# Nanobody replacements against large ribosomal subunit protein eL31 from Thermoplasma

Target, large ribosomal subunit protein eL31: MADETVAQEVIINVPLRDAKASSRKRRADTAVSILRNFVSKKMKIDKGKIWIDPKVSEKIWERGREHIPSKMSVKVIKLEEGTTEIIMP

Starting nanobody, numbered sequentially like the target: QVQLVESGGGSVQAGGSLRLSCAASGSTISDYIVGWYRQAPGKQRELVAAIGDAIQIYYADFVKGRFTISRDNAKNTVYLQMNSLKPEDTAVYYCKARRLVYGPSLRYDAYWGQGTQVTVSS

Predicted structure:
């Protein structure tokens, strides 16, 4: 067994209010997309190398697909191999 | 405790296809983010494709729709279907599985396979 080495970690606040412009059925999916794009732009990371931990998605949806938080704090973990994971702080 | 065994490599002419398999034992592969990496002689190992726990799939830009990653949970195996192969795809291909481990401190379990050679001749 081998542990993966963490190269960087940071907590950021991500605004999600633009997801409310989407239809109620699509708001949760839009919020996840906004989160990924925000982290990609803020930290200059390829969107394709960003993995969102299921607990983050569950937090976005915890009050139903229509009741998206207006903002959210997440922890962004950069691994030495070059991939990035978004987790709950 | 997780062992990954790659297979399916070999020699093929340009334009041909190969299907790589990463068979896991000692744990359930669906608990992991599984990636295929490749390393050509004199080059750094680079990520080719990865599949997460649900619908999160990544392909490197150089794949350009030629490769498809998939998972068969019943066989505890991740596949890389490689079509339209080019000589530039020649490399040793490695499978890697990683999982976030929750606890007092943040860490990841990560495991590598031994690799399988892919050779594409023009």
């Amino acid at each position: 067994m081998a542990d993966e080495t963490v190269a960087q970690e940071v907590i950021i606040n991500v605004p999600l209010r633009d997801a409310k412009a989407s239809s109620r059925k699509r708001r949760a999916d839009t919020a996840v997309s906004i989160l990924r794009n925000f982290v990609s732009k803020k930290m200059k990371i390829d969107k394709g190398k960003i993995w969102i931990d299921p607990k983050v998605s569950e937090k976005i949806w915890e009050r139903g697909r229509e009741h998206i938080p207006s903002k959210m704090s997440v922890k962004v973990i950069k691994l030495e191999e070059g991939t990035t994971e978004i987790i709950m702080p | 405790q997780v062992q990954l065994v790659e297979s399916g490599g070999g020699s093929v002419q340009a334009g041909g296809s190969l299907r790589l398999s990463c068979a896991a034992s000692g744990s359930t592969i669906s608990d992991y983010i599984v990636g295929w990496y490749r390393q050509a002689p004199g080059k750094q190992r680079e990520l080719v494709a990865a599949i997460g726990d649900a619908i999160q799939i990544y392909y490197a830009d150089f794949v350009k729709g030629r490769f498809t990653i998939s998972r068969d949970n019943a066989k505890n195996t991740v596949y890389l279907q490689m079509n339209s192969l080019k000589p530039e795809d020649t490399a040793v291909y490695y499978c890697k599985a990683r999982r976030l481990v929750y606890g007092p401190s943040l860490r990841y379990d990560a495991y590598w396979g031994q690799g399988t050679q892919v050779t594409v001749s023009s």

All structures here are modeled, and the effects on binding are computed estimates that no experiment has yet tested.

## Gly52Val, Arg98Tyr, Tyr108Arg and Tyr111Met

This design puts valine in place of Gly52 in CDR2 and, in CDR3, tyrosine in place of Arg98, arginine in place of Tyr108 and methionine in place of Tyr111. Its predicted affinity is flagged down against the parent, the starting nanobody. In the parent, Arg98 forms salt bridges with target Glu81 and Glu85 and a hydrogen bond with Thr83. Tyr108 pairs backbone to backbone with target Glu4 and packs on Ile77 and Leu79, Tyr111 packs on Met1, and Gly52 makes only slight contact with Trp51. The variant has no reliably modeled pose, so its new contacts are unknown. Losing the positive charge of Arg98 beside two acids probably contributes, but the four replacements cannot be separated. The parent is unchanged.

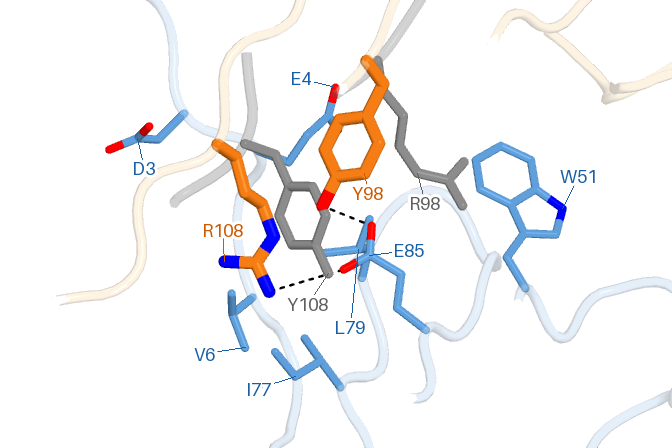
Close-up of arginine in place of Tyr108 and tyrosine in place of Arg98, with old side chains gray, new ones orange and target residues, including Glu4, Leu79 and Glu85, blue. Only one of the repeated predictions is pictured each time, with dashes for its possible hydrogen bonds; the discussion ignores those that don't recur across predictions.

## Leu100Pro

This design carries a single CDR3 replacement, proline in place of Leu100. Relative to the parent, it is predicted to disfavor complex formation with the target. Leu100 has only marginal contact with target Asp53 and Ile87, so little direct packing is at stake. The model gives no dependable placement for the proline variant, and the contacts leave the result unexplained. The starting nanobody remains the parent.

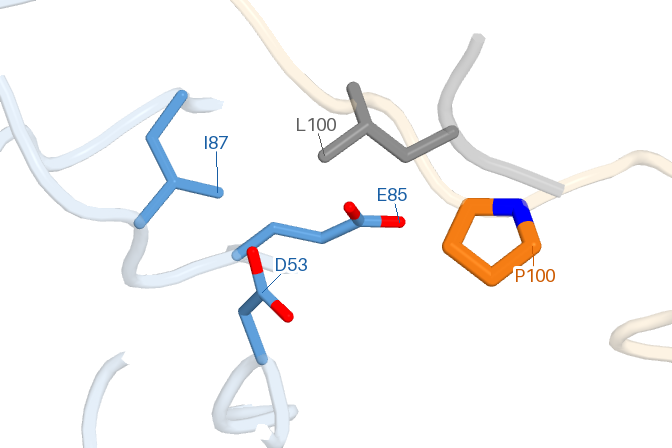
Close-up of proline in place of Leu100, with target residues Asp53, Glu85 and Ile87.

## Gly52Phe, Pro104Gly, Ser105Arg and Leu106Arg

This design combines phenylalanine in place of Gly52 in CDR2 with three CDR3 replacements: glycine in place of Pro104, arginine in place of Ser105 and arginine in place of Leu106. The predicted effect on affinity is strongly beneficial, and the design becomes the parent. Phe52 now packs on target Trp51 and Pro54, where glycine had almost nothing to offer. Gly104 gains a backbone hydrogen bond to target Glu9, and Arg105 lies lightly against Val6. Arg106 gives up leucine's packing on Ile77 and Ile87 but pairs backbone to backbone with Val6.

The whole pose shifts as well. Binder Leu100 now packs on target Asp53 and Glu85, and Val101 on Leu79, while Tyr102 loses Lys55 and Tyr108 loses its contacts with Glu85. An aromatic ring against Trp51 is a likely contributor, though the gain belongs to the set and no single replacement can claim it.

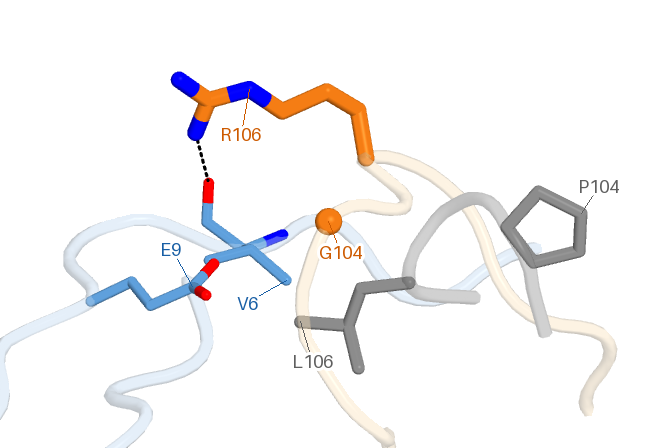
Close-up of arginine in place of Leu106 and glycine in place of Pro104, with the old binder laid onto the new pose and target residues Val6 and Glu9 drawn.

## Gln56Asn

This design places asparagine in place of Gln56 in CDR2. If the replacement is applied to the parent, binding is predicted to go down. Gln56 packs on target Trp51 and Ile52, and its side chain hydrogen-bonds to the backbone of Ile52. Asparagine keeps all of this and adds a hydrogen bond to Arg36, which the backbone of binder Ile55 also reaches. The listed contacts therefore do not explain the loss. The parent keeps Gln56.

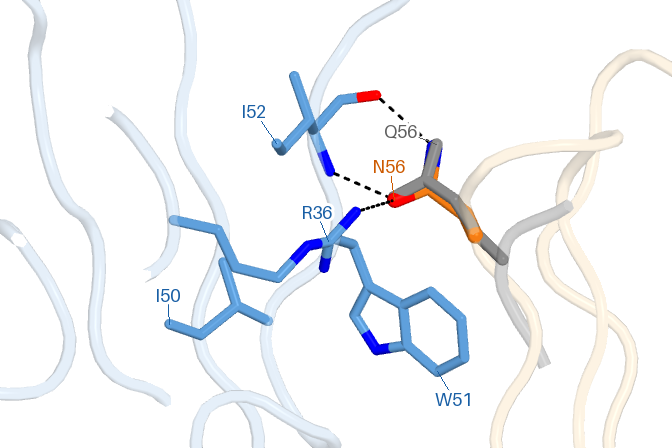
Close-up of asparagine in place of Gln56, with target residues Arg36, Ile50, Trp51 and Ile52.

## Gly103Arg

This design introduces arginine in place of Gly103 in CDR3. Computed for this replacement is weaker binding to the target than the parent achieves. Gly103 sits close to target Glu9, Lys75, Ile77 and Ile87 but makes only slight contact with them. The arginine ends up near Lys75, and repulsion between the two positive charges plausibly accounts for the loss. The parent keeps glycine here.

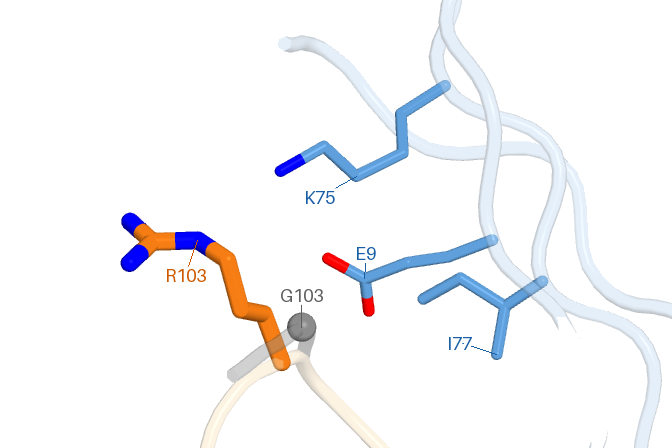
Close-up of arginine in place of Gly103, with target residues Glu9, Lys75 and Ile77.

## Arg98Val, Val101Phe, Arg105Gly and Tyr111Ala

This design changes four CDR3 positions: valine in place of Arg98, phenylalanine in place of Val101, glycine in place of Arg105 and alanine in place of Tyr111. Its predicted affinity is flagged sharply down. In the parent, Arg98 bridges target Glu81 and Glu85, hydrogen-bonds to Thr83 and packs on Glu4 and Leu79. Val101 packs on Ile77, Leu79 and Glu85, with a backbone hydrogen bond to Glu85. Arg105 and Tyr111 make only light contact, with Val6 and Met1 respectively. No trustworthy pose exists for the variant. Valine cannot replace the charge of Arg98, which probably hurts, but the share of each replacement is unresolved. The parent stands.

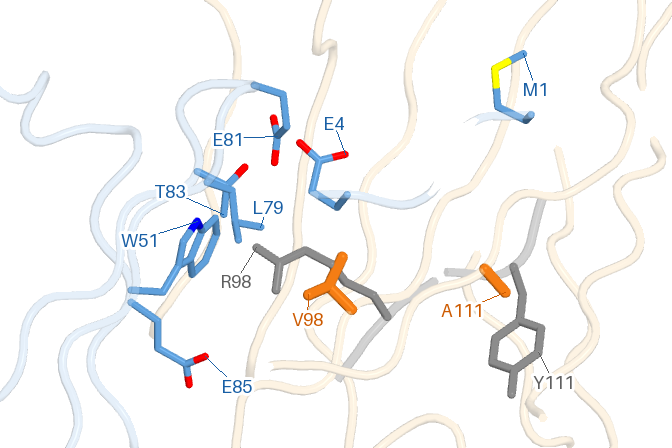
Close-up of valine in place of Arg98 and alanine in place of Tyr111, with target residues including Met1, Glu81 and Glu85.

## Tyr111Asn

This design has asparagine in place of Tyr111, near the end of CDR3. Relative to the parent, the replacement is predicted to disfavor complex formation strongly. Tyr111 rests lightly against target Met1, and asparagine has no lasting contact with the target. The smaller, more polar side chain is probably a poorer partner for methionine, yet the loss of so slight a contact hardly explains so large an effect. Tyr111 stays in the parent.

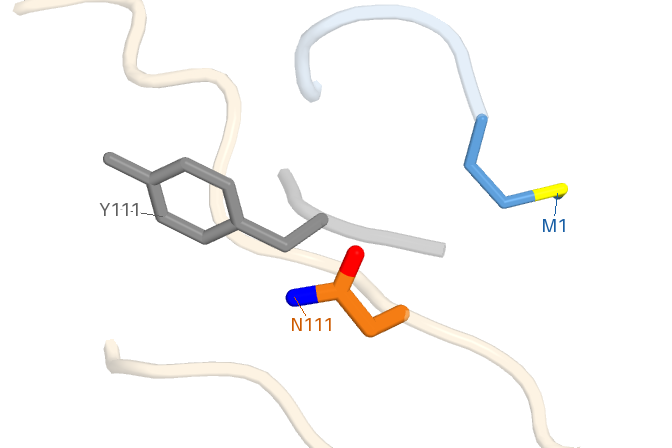
Close-up of asparagine in place of Tyr111, with target residue Met1.

## Ala110Trp

This design puts tryptophan in place of Ala110 in CDR3. The predicted effect on affinity is detrimental. Ala110 pairs backbone to backbone with target Ala2 and packs on Glu4. Tryptophan packs on Met1 and Ala2 instead, but the backbone pairing disappears, and binder Lys96 loses its salt bridge with Glu81. The likely reason is size: the bulky ring seems to displace the strand pairing that small alanine allows. The parent retains alanine.

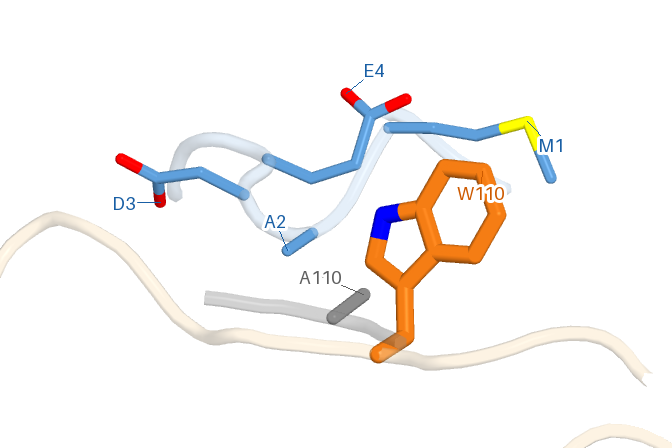
Close-up of tryptophan in place of Ala110, with target residues Met1, Ala2, Asp3 and Glu4.

## Tyr58Leu, Lys96Asn, Leu100Gly and Arg107Tyr

This design joins leucine in place of Tyr58 in CDR2 to asparagine in place of Lys96, glycine in place of Leu100 and tyrosine in place of Arg107 in CDR3. If all four are applied, binding is predicted to go far down. In the parent, Tyr58 packs on target Gly48 and Lys49, Lys96 forms salt bridges with Glu4 and Glu81, Leu100 packs on Asp53 and Glu85, and Arg107 forms a salt bridge with Asp3. The variant's pose is too uncertain to read. Removing two positive charges that face acids is a probable cause, although the set does not show which replacement matters most. The parent is kept.

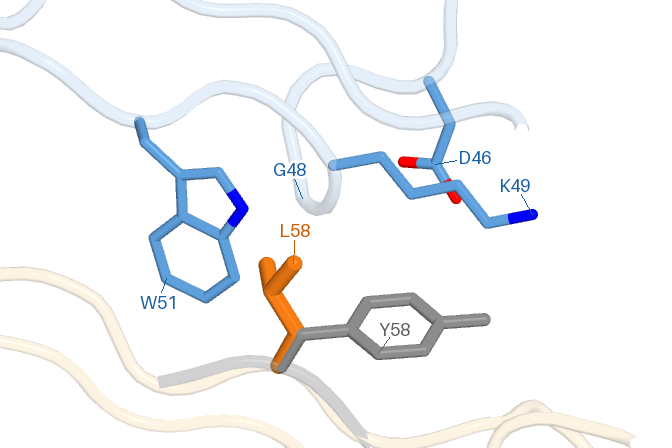
Close-up of leucine in place of Tyr58, with the variant laid onto the earlier design's pose and target residues Asp46, Gly48, Lys49 and Trp51 drawn.

## Ala50Trp, Tyr58Glu, Val101Lys and Gly104Asn

This design places tryptophan in place of Ala50 and glutamate in place of Tyr58 in CDR2, with lysine in place of Val101 and asparagine in place of Gly104 in CDR3. Computed for the combination is much weaker binding to the target. In the parent, Ala50 packs on target Trp51 and Tyr58 on Gly48 and Lys49. Val101 packs on Ile77, Leu79 and Glu85, and the backbones of Val101 and Gly104 hydrogen-bond to Glu85 and Glu9. The variant cannot be placed with confidence, so neither the cause nor the responsible replacement can be identified. The parent does not change.

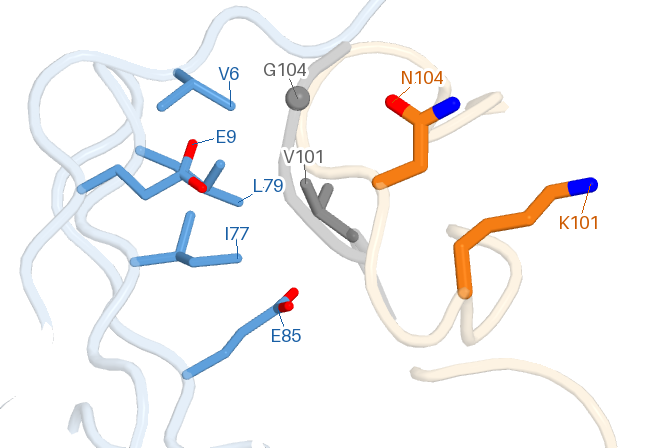
Close-up of lysine in place of Val101 and asparagine in place of Gly104, with the variant laid onto the earlier design's pose and target residues including Glu9, Leu79 and Glu85 drawn.

## Asp109Arg

This design has arginine in place of Asp109 in CDR3. Its predicted affinity is flagged up, and it becomes the parent. Asp109 sits close to target Asp3, a pairing of two negative charges. Arginine forms a salt bridge with Asp3 and also packs on Met1. Turning repulsion into attraction is the probable reason for the gain, and as a lone replacement it can be credited directly.

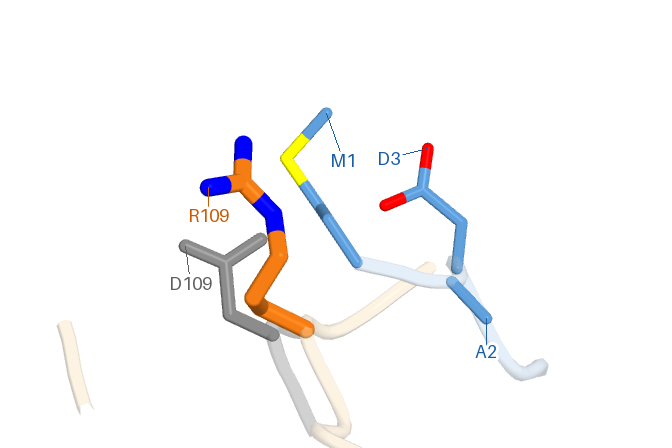
Close-up of arginine in place of Asp109, with target residues Met1, Ala2 and Asp3.

## Gln56Phe, Arg98Leu, Val101Thr and Ala110Ser

This design combines phenylalanine in place of Gln56 in CDR2 with leucine in place of Arg98, threonine in place of Val101 and serine in place of Ala110 in CDR3. Relative to the parent, the set is predicted to disfavor complex formation strongly. Gln56 hydrogen-bonds to target Arg36 and to the backbone of Ile52, and Arg98 holds its salt bridges with Glu81 and Glu85. The backbone of Val101 bonds to Glu85, and Ala110 pairs with Ala2. The variant lacks a dependable pose. Swapping polar Gln56 and charged Arg98 for hydrophobic side chains probably costs polar contacts, but the effects remain entangled. The parent carries on unchanged.

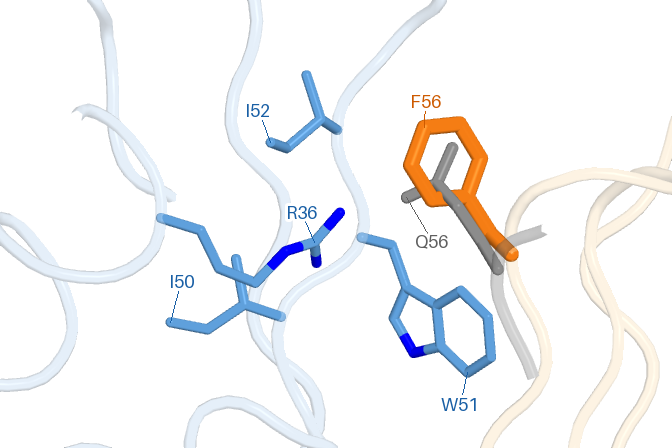
Close-up of phenylalanine in place of Gln56, with target residues Arg36, Ile50, Trp51 and Ile52.

## Tyr102Pro

This design tests proline in place of Tyr102 in CDR3. The predicted effect on affinity is detrimental. Tyr102 hydrogen-bonds to target Asp53 and packs on Ile87, whereas proline keeps no steady contact. Around it, binder Ile33 and Ala50 lose Trp51 and Phe52 trades Pro54 for Thr83, while binder Asp53 and Leu100 gain contacts with Trp51. Proline lacks tyrosine's hydroxyl and aromatic ring, which likely explains the direct losses. Tyr102 remains in the parent.

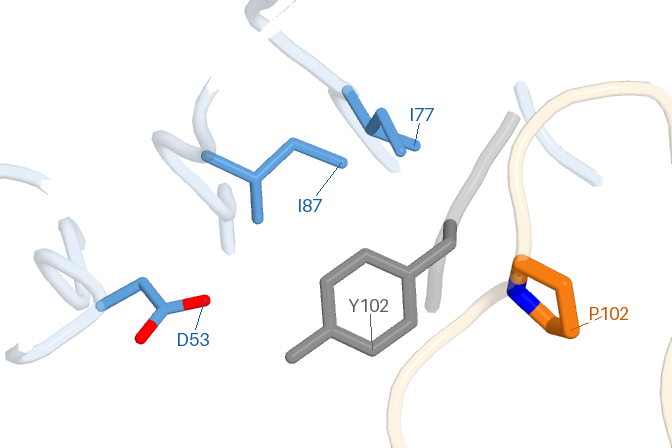
Close-up of proline in place of Tyr102, with target residues Asp53, Ile77 and Ile87.

## Leu100Pro in the current parent

This design returns to proline in place of Leu100, now alongside Phe52, Arg109 and the other accepted replacements. If it is applied to this parent, binding is predicted to go up, and the design becomes the new parent. Leu100 packs on target Asp53 and Glu85, and proline packs on Trp51 instead. Phe52 gains Lys49 and Thr83 but loses Pro54. Binder Asp53 gains a hydrogen bond to Trp51, while Ala50 and Tyr58 lose their packing there. The same replacement is predicted to weaken the starting nanobody, so its value appears to depend on the surrounding loops and pose.

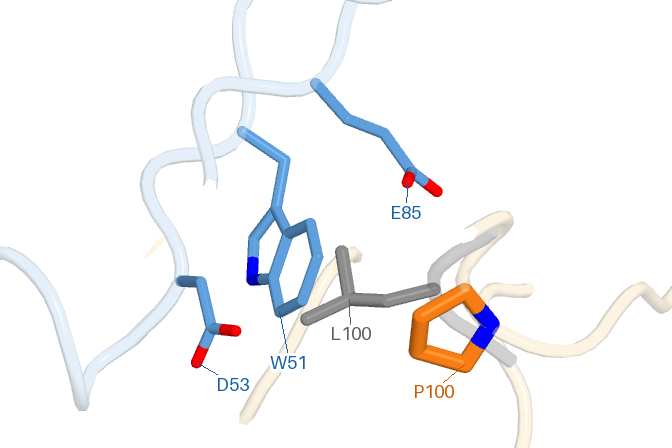
Close-up of proline in place of Leu100, with target residues Trp51, Asp53 and Glu85.

## Tyr108Glu

This design puts glutamate in place of Tyr108 in CDR3. Computed for this replacement is much weaker binding to the target. Tyr108 pairs backbone to backbone with target Glu4, packs on Glu4, Thr5 and Leu79, and uses its side chain to hydrogen-bond to Glu4 and the backbone of Glu81. Glutamate retains only slight contact with Glu4. The backbone bonds of Gly104 to Glu9 and Arg106 to Val6 also vanish, as does Ile33's packing on Trp51, although Tyr37 gains a bond to Glu81. A negative charge beside Glu4 is probably repelled. The parent keeps tyrosine.

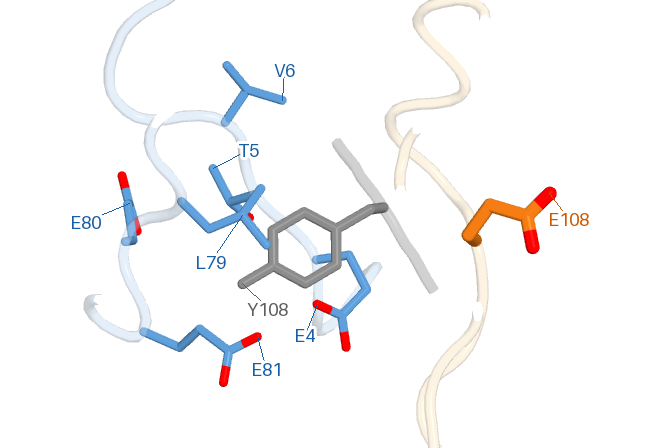
Close-up of glutamate in place of Tyr108, with target residues including Glu4, Thr5, Leu79 and Glu81.

## Phe52Leu

This design has leucine in place of Phe52 in CDR2. Its predicted affinity is flagged sharply down. Phe52 packs on target Lys49, Trp51 and Thr83, and leucine holds only Trp51. Binder Asp53 loses its hydrogen bond to Trp51, and Gln56 loses Arg36. New contacts from Tyr37 to Glu81, Arg98 to Glu4 and Val101 to Ile77 do not compensate. Leucine's smaller, non-aromatic side chain is the likely reason. The parent, with Phe52, stands as the best design overall.

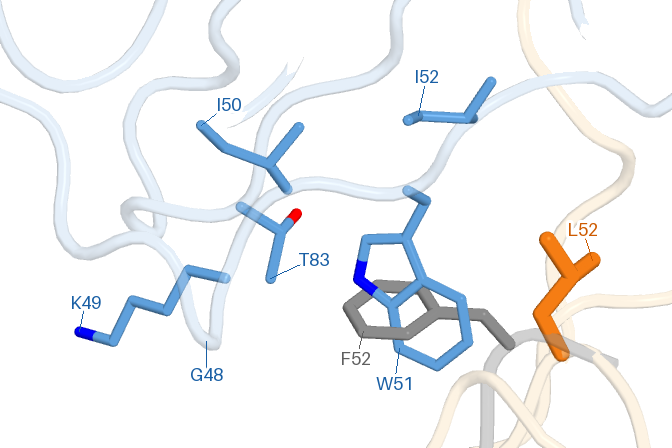
Close-up of leucine in place of Phe52, with target residues including Lys49, Trp51 and Thr83.

## Final design

The best design differs from the start by Phe52, Pro100, Gly104, Arg105, Arg106 and Arg109, and is predicted to bind far more tightly.

Final nanobody: QVQLVESGGGSVQAGGSLRLSCAASGSTISDYIVGWYRQAPGKQRELVAAIFDAIQIYYADFVKGRFTISRDNAKNTVYLQMNSLKPEDTAVYYCKARRPVYGGRRRYRAYWGQGTQVTVSS

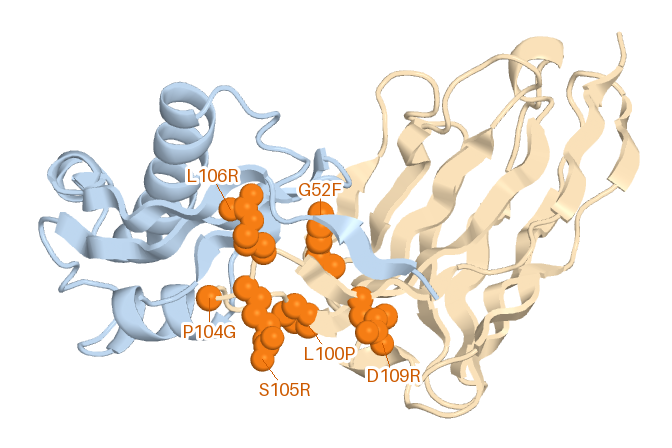
The whole final complex, with the target pale blue, the binder pale orange and the side chains that differ from the start shown as orange spheres.

## What this target wants from a binder

The predictions favor a binder that answers the target's acidic patches with positive charge. Arg109 facing Asp3 is the clearest case, because it was tested alone. Lys96 facing Glu4 and Glu81, and Arg98 facing Glu81 and Glu85, fit the same pattern, but their replacements were tested only within losing sets. Positive charge is not welcome everywhere: at position 103 it meets Lys75.

Around Trp51, position 52 favors a large aromatic side chain, with leucine predicted to be much poorer. Gln56 is best left alone, since even the closely related asparagine is predicted to cost affinity. Proline at position 100 helps only in the later parent.

Along target residues Ala2 to Val6, CDR3 pairs through its backbone. Ala110 should stay small enough to permit this, Tyr108 should not become acidic, and Tyr111 should not become asparagine. Tyr102 is also worth keeping for its contact with Ile87. Positions 58, 101 and 104 make useful-looking contacts, but replacements of the final residues there were tried only in combination, so their individual importance remains open.